The target is a calcium-binding protein from Cupriavidus: MAKRRIDSKREQRISMEIVVDAYTEEECAMAWYCHLEETLSFPFEARVRQTLAASPLRVSEQVCVTGLAHDQLCRFAIFVRAQHNQRDLVVPLAQLVPLRANQSTRLAVSDWHYWCDQGYSF

The starting nanobody, numbered sequentially along its chain: QVQLQESGGGLVQPGGSLRLSCAASGSDRLILGTGWYRQPPGKQREWVATINFIDNTFYADSVKGRFAISRDNAKNTVYLQMNDLKPEDTAVYYCNAWQTRGESWGQGTQVTVSS

Predicted starting complex, target first:
């Protein structure tokens, strides 16, 4: 059974670099959006790691992530634009694992996964 | 956690229609997506349709053109309109909802398409 572990290094990076000075849910959402917009290198390939009710994607499917969804759509969770079989989708970043992406992209998505998996929210 | 209750299942003849409802209660948090799944007799549960909070809709190939998913925010309810029903649509239908911290599932409603 997997345990929810505190990762002190990620906790520090998130609090000191990503959500620094964010005191409301709305500020926290914008802080994450801005961090990801600055850090992710699009496009990147990704694999689906879990199913979510907000998305038609199934585990192990692969997509091409082409950008963040519009910031207005990311007020409650981070959504991305992705192409799957030439269809354009808006799906949660939480369900995607980068493949062959640069280190900054992989780290930023990993930090977002950590945030989601810990049950933090906006 | 949001609580989900499906309704609207039943026995219907081939070619008939049913509307399933997935009513949500017990949470103030926004539901970011709702999905319908079904489990046919003796088979694994399979995805049917999804609607997200911005009204994008998605359908499995087997139901495209026959099923329609919709949302009524005033009633906190997601519907699955099922038309031109076929015997292979016989299944227990489940809804689920995602609110970031996890997914919630309903108890299921039986749909039987038979002569």
């Amino acid at each position: 059974m997997a345990k929810r572990r505190i990762d002190s290094k990620r906790e520090q990076r998130i609090s000191m670099e990503i959500v620094v000075d964010a005191y409301t849910e709305e500020e926290c959402a914008m802080a994450w959006y801005c961090h990801l917009e600055e850090t992710l290198s699009f496009p990147f390939e990704a694999r689906v790691r879990q199913t979510l009710a907000a998305s038609p994607l199934r585990v192990s499917e692969q997509v091409c992530v082409t950008g963040l969804a519009h910031d207005q759509l990311c007020r409650f969770a981070i959504f991305v634009r992705a192409q799957h079989n030439q269809r354009d989708l808006v799906v949660p970043l939480a369900q995607l694992v980068p493949l062959r992406a640069n280190q900054s992209t992989r780290l930023a998505v990993s930090d977002w996964h950590y945030w989601c998996d810990q049950g933090y929210s906006f | 956690q949001v609580q989900l209750q499906e309704s609207g299942g039943g026995l219907v003849q081939p070619g008939g229609s049913l509307r399933l409802s997935c009513a949500a209660s017990g949470s103030d948090r926004l539901i970011l997506g709702t999905g319908w799944y079904r489990q046919p007799p003796g088979k694994q549960r399979e995805w049917v349709a999804t609607i997200n909070f911005i009204d994008n809709t998605f359908y499995a190939d087997s139901v495209k053109g026959r099923f329609a998913i919709s949302r009524d925010n005033a009633k906190n309810t997601v519907y699955l309109q099922m038309n031109d029903l076929k015997p292979e649509d016989t299944a227990v239908y489940y809804c689920n909802a995602w609110q970031t911290r996890g997914e919630s599932w309903g108890q299921g409603t039986q749909v039987t398409v038979s002569s």

Every structure and binding outcome here is a computed prediction, not a measurement.

## Round 1: D55→G + E103→S

The binder's D55, in CDR2, has no steady partner, while E103, in CDR3, rests against target L52 and hydrogen-bonds to the backbone of target A53. Computed binding goes down sharply. Neither new residue holds a contact. Lost negative charge or a loop loosened by glycine could be responsible.

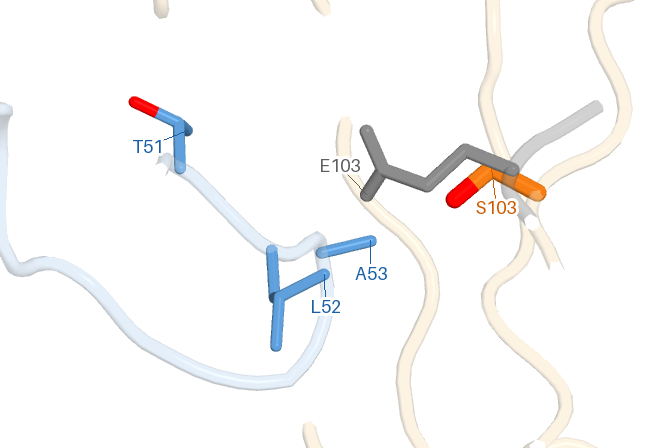
E103→S beside target T51, L52 and A53, with the old side chain gray, the new one orange and target residues blue. Dashes in these pictures mark polar contacts in a single prediction; the text goes by what most predictions agree on, which may be fewer bonds.

## Round 2: L32→F + W98→F

L32, in CDR1, touches target F76, and W98, in CDR3, nestles among target L52, A54, A77 and P92. The pair is predicted to be very harmful, leaving no reliable binding pose. Phenylalanine may be too bulky at 32, too small at 98, or both.

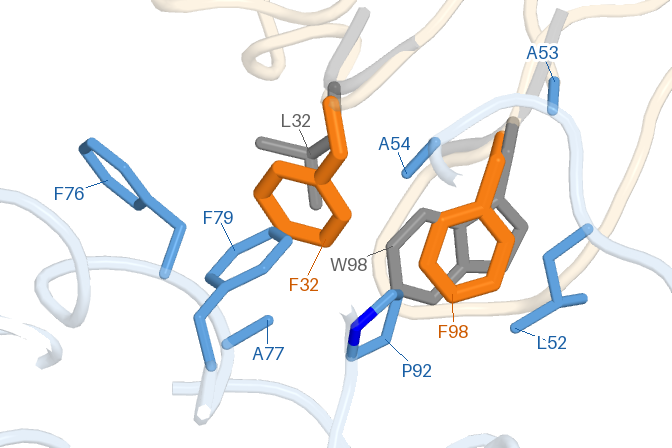
W98→F and L32→F near target L52, A54, F76, A77 and P92.

## Round 3: T50→A + N96→D

T50, in CDR2, lies against target A54 and S55, while N96, in CDR3, grazes target A53. Computed binding goes down steeply, and the nanobody cannot be placed with confidence. Alanine may give up useful packing, and aspartate may bring an unpaired charge to the interface.

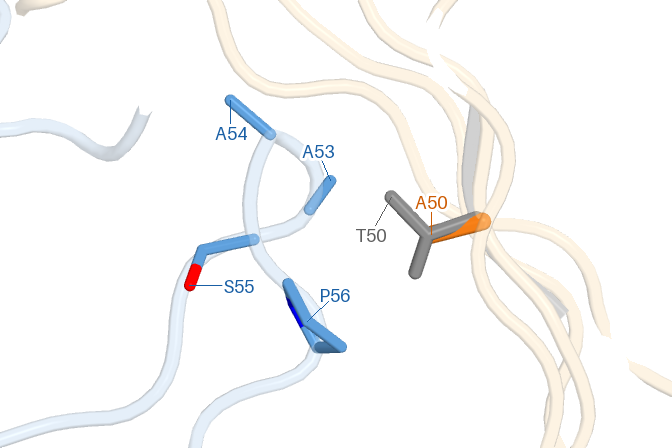
T50→A beside target A53, A54, S55 and P56.

## Round 4: L30→K + F53→W

L30, in CDR1, meets target F76, and the binder's F53, in CDR2, covers target L73 and F79. These substitutions are predicted to be harmful. Yet both keep their partners, the tryptophan also reaches target F76, and binder T34 gains a backbone hydrogen bond with target A53. The contacts don't explain the decline, though lysine's charge may be costly on a hydrophobic patch.

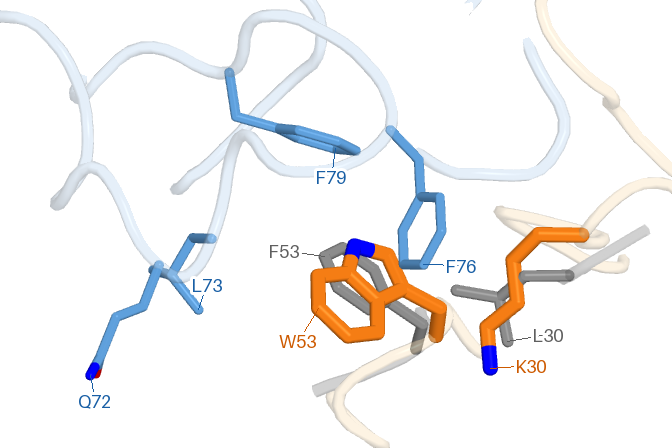
F53→W and L30→K with target Q72, L73, F76 and F79.

## Round 5: N56→Y + E103→L

N56, in CDR2, only brushes target V90, while E103 contacts target L52 and A53. Computed binding goes far down, with no dependable pose. Leucine lacks glutamate's charge and polarity, which may matter, but the two effects cannot be separated here.

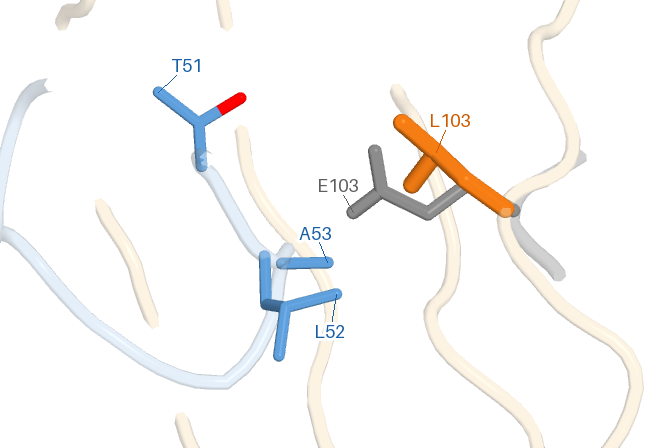
E103→L, overlaid on the earlier design's pose, near target T51, L52 and A53.

## Round 6: G33→A + W98→A

G33, in CDR1, skims target A53 and A54, and W98 spans target L52, A54, A77 and P92. The two alanines are predicted to be very harmful. No convincing complex forms, plausibly because removing the tryptophan ring leaves a cavity. A methyl group at 33 could also crowd the target.

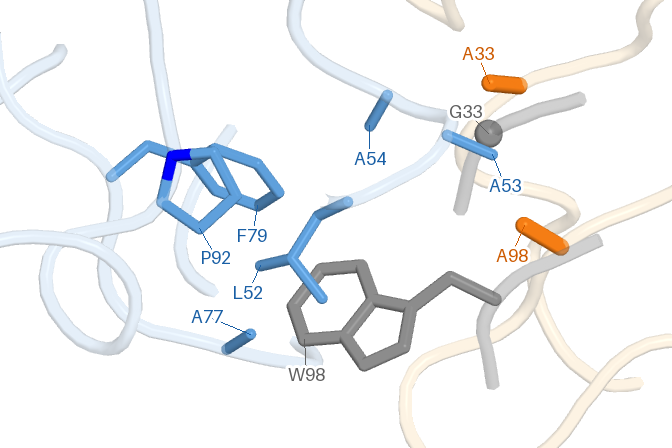
W98→A and G33→A among target L52, A53, A54, A77 and P92.

## Round 7: T50→V + W98→L

T50 sits on target A54 and S55, and W98 fills the nonpolar site around target A77 and P92. Computed binding goes down heavily, and the pose becomes uncertain. Being hydrophobic may not be enough: leucine lacks tryptophan's broad face, and valine has threonine's shape without its hydroxyl.

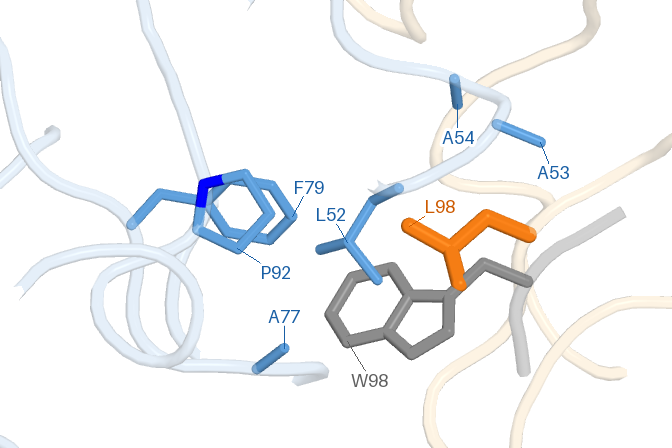
W98→L with target L52, A54, A77 and P92.

## Round 8: L30→I + R101→Y

L30 leans on target F76. R101, in CDR3, lies against target G119, hydrogen-bonding to its backbone and to target S121. This combination is predicted to be very harmful and yields no trustworthy pose. The leucine change is conservative, so suspicion falls on trading a flexible, charged arginine for a stiff ring.

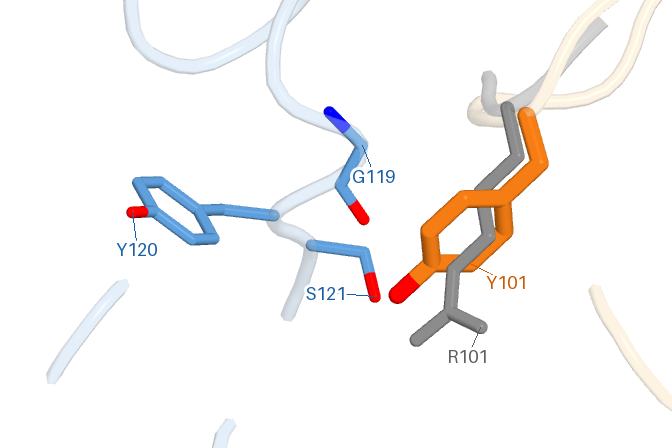
R101→Y, overlaid on the earlier design's pose, beside target G119, Y120 and S121.

## Round 9: L30→I + F58→N

L30 contacts target F76, while F58, in CDR2, bridges target P56 and L89. Computed binding goes down. I30 still reaches target F76, but N58 keeps only target P56, and binder T50 loses target A54. The missing aromatic ring is the likelier cause.

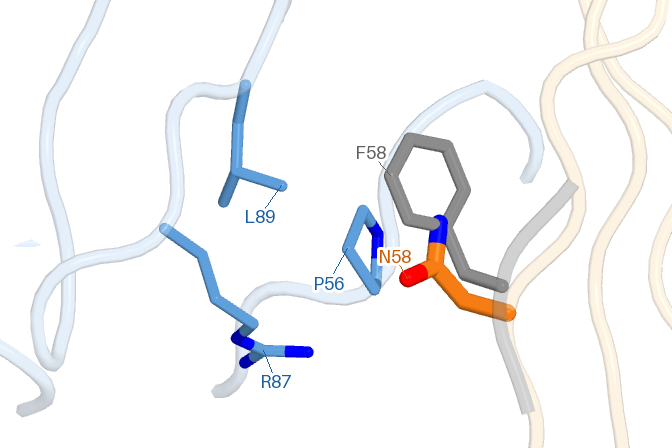
F58→N near target P56, R87 and L89.

## Round 10: L32→F + F58→V

A ring replaces L32, next to target F76, and F58 gives up the ring that touches target P56 and L89. The exchange is predicted to be very harmful. With no settled pose to inspect, crowding at 32 and too short a reach at 58 both remain possible.

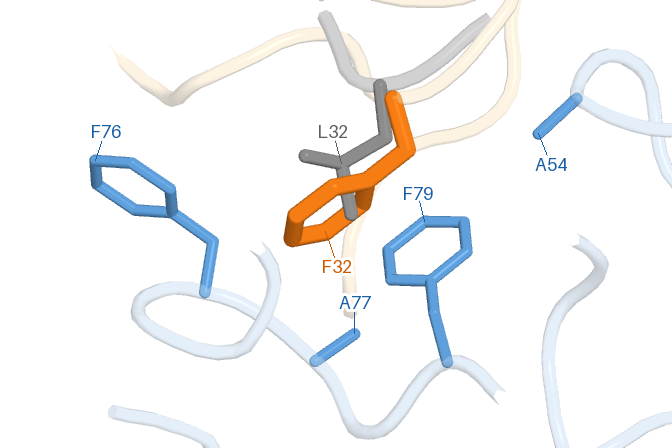
L32→F, overlaid on the earlier design's pose, with target A54, F76, A77 and F79.

## Round 11: W98→E + R101→G

Both substitutions fall in CDR3, where W98 contacts target L52, A54, A77 and P92, and R101 bonds to target G119 and S121. Computed binding goes down sharply, and no clear pose emerges. Glutamate probably suits the nonpolar site poorly, and glycine may slacken the loop. The starting nanobody is still the current lead.

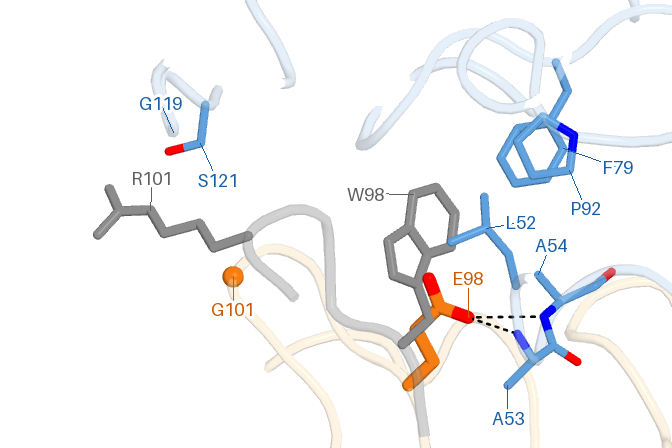
W98→E and R101→G near target L52, A54, P92, G119 and S121.

## Round 12: N56→Y + F58→Y

N56 hardly reaches target V90, and F58 rests on target P56 and L89. The two tyrosines are predicted to be helpful, and this design becomes the current lead.

Y56 now packs against target V90. Y58 keeps both ring contacts and adds a hydrogen bond to the backbone of target V90. Elsewhere, binder F53 gains target F76 and binder N96 gains target A53, while binder N52 loses target A54. A closer fit around target V90 probably explains the improvement, though neither substitution can claim it alone.

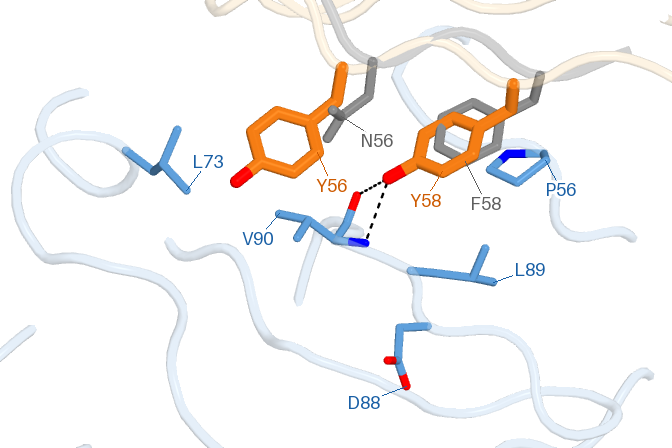
F58→Y and N56→Y with target P56, L89 and V90.

## Round 13: Y56→I + E103→D

In the current lead, Y56 covers target V90, and E103 touches target L52 and bonds to the backbone of target A53. Computed binding goes up, so both substitutions carry forward.

I56 stays on target V90, whereas the shorter D103 has no steady contact. Binder T50 picks up a hydrogen bond to the backbone of target A53, and binder W98 loses touch with that alanine. Glutamate's contacts therefore look dispensable here. Its charge may matter more, since aspartate keeps it and serine and leucine do not, but none of the three is tested alone.

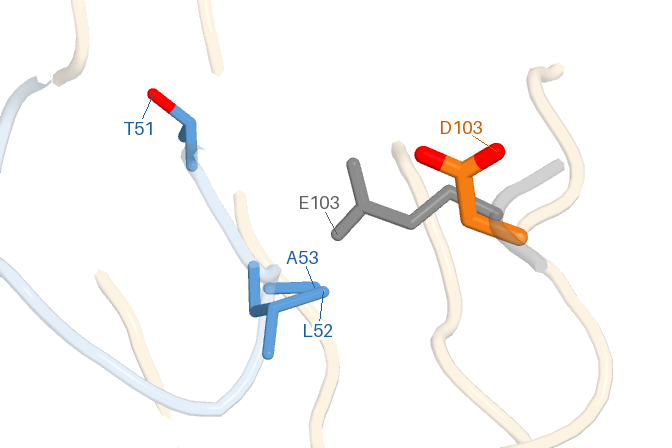
E103→D beside target T51, L52 and A53.

## Round 14: Y58→I + T100→L

Y58 engages target P56, L89 and V90, while T100, in CDR3, lightly touches target F76, A77 and S121. Together the substitutions are predicted to be very harmful, and the pose is unreliable. Isoleucine offers neither ring nor hydroxyl, a likely cost, and leucine may also crowd position 100.

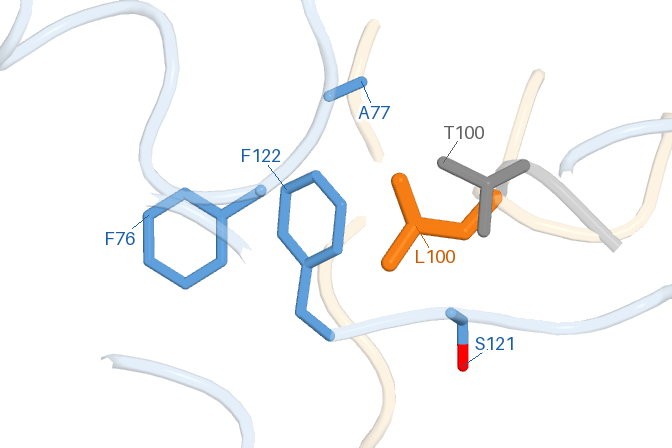
T100→L, overlaid on the earlier design's pose, near target F76, A77, S121 and F122.

## Round 15: L30→I + G35→T

Within CDR1, L30 lies on target F76 and G35 makes only glancing contact with target A53. Computed binding goes up, making this the current lead.

I30 retains target F76. T35 presses against target A53 and hydrogen-bonds to its backbone. The same alanine gains a backbone-to-backbone hydrogen bond with binder T34 and regains contact with binder W98, though it loses its bond to binder T50. The new contacts point to threonine filling unused space, but a contribution from I30 cannot be excluded.

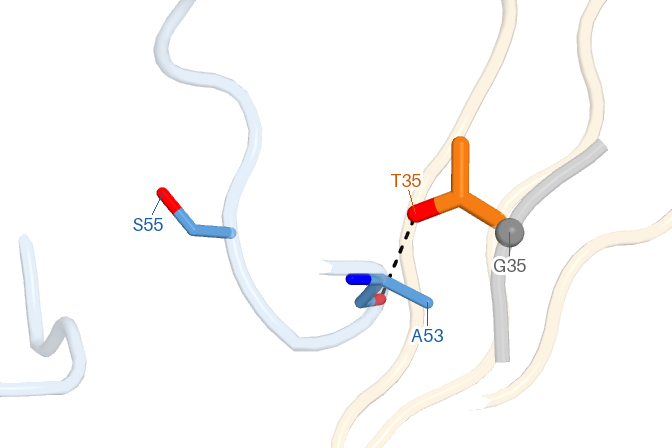
G35→T beside target A53 and S55.

## Round 16: L32→F + Y58→M

L32 touches target F76, and Y58 holds target P56 and L89 while bonding to the backbone of target V90. The pair is predicted to be very harmful, with no credible pose, so the current lead stands. Methionine probably cannot replace tyrosine's ring and hydroxyl, and every pairing that includes L32→F fares badly.

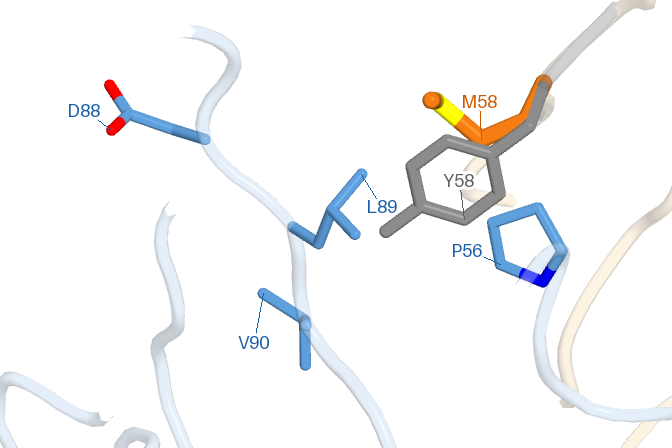
Y58→M, overlaid on the earlier design's pose, with target P56, D88, L89 and V90.

## What the predictions favor

The best design carries L30→I + G35→T + N56→I + F58→Y + E103→D. Its modelled interface is confident, and its computed binding is far above that of the starting nanobody.

Its sequence: QVQLQESGGGLVQPGGSLRLSCAASGSDRIILGTTWYRQPPGKQREWVATINFIDITYYADSVKGRFAISRDNAKNTVYLQMNDLKPEDTAVYYCNAWQTRGDSWGQGTQVTVSS

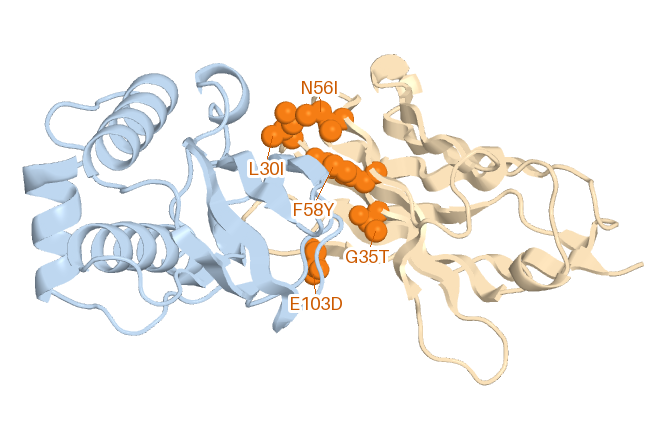
The whole final complex, with the target pale blue, the binder pale orange and side chains that differ from the start as orange spheres.

The predictions favor hydrophobic packing anchored by hydrogen bonds to the target's backbone. Around the target loop from L52 to P56, that means a broad tryptophan at binder position 98, small threonines at 35 and 50, a backbone bond from T34, and support from N96 and framework W47. The target's L73, F76 and F79 are covered by the binder's aliphatic I30, L32 and I54 and aromatic F53. Along the target strand bearing L89 and V90, the favored binder residues are isoleucine at 56 and tyrosine at 58, which supplies both a ring and a hydrogen bond.

Keeping binder R101 and an acidic residue at 103 looks prudent, although neither has a steady contact in the best design. The predictions argue against shrinking W98, removing the ring at 58, putting phenylalanine at 32, or adding charge beside the target's nonpolar patches. Because all substitutions come in pairs, each of these preferences remains an inference.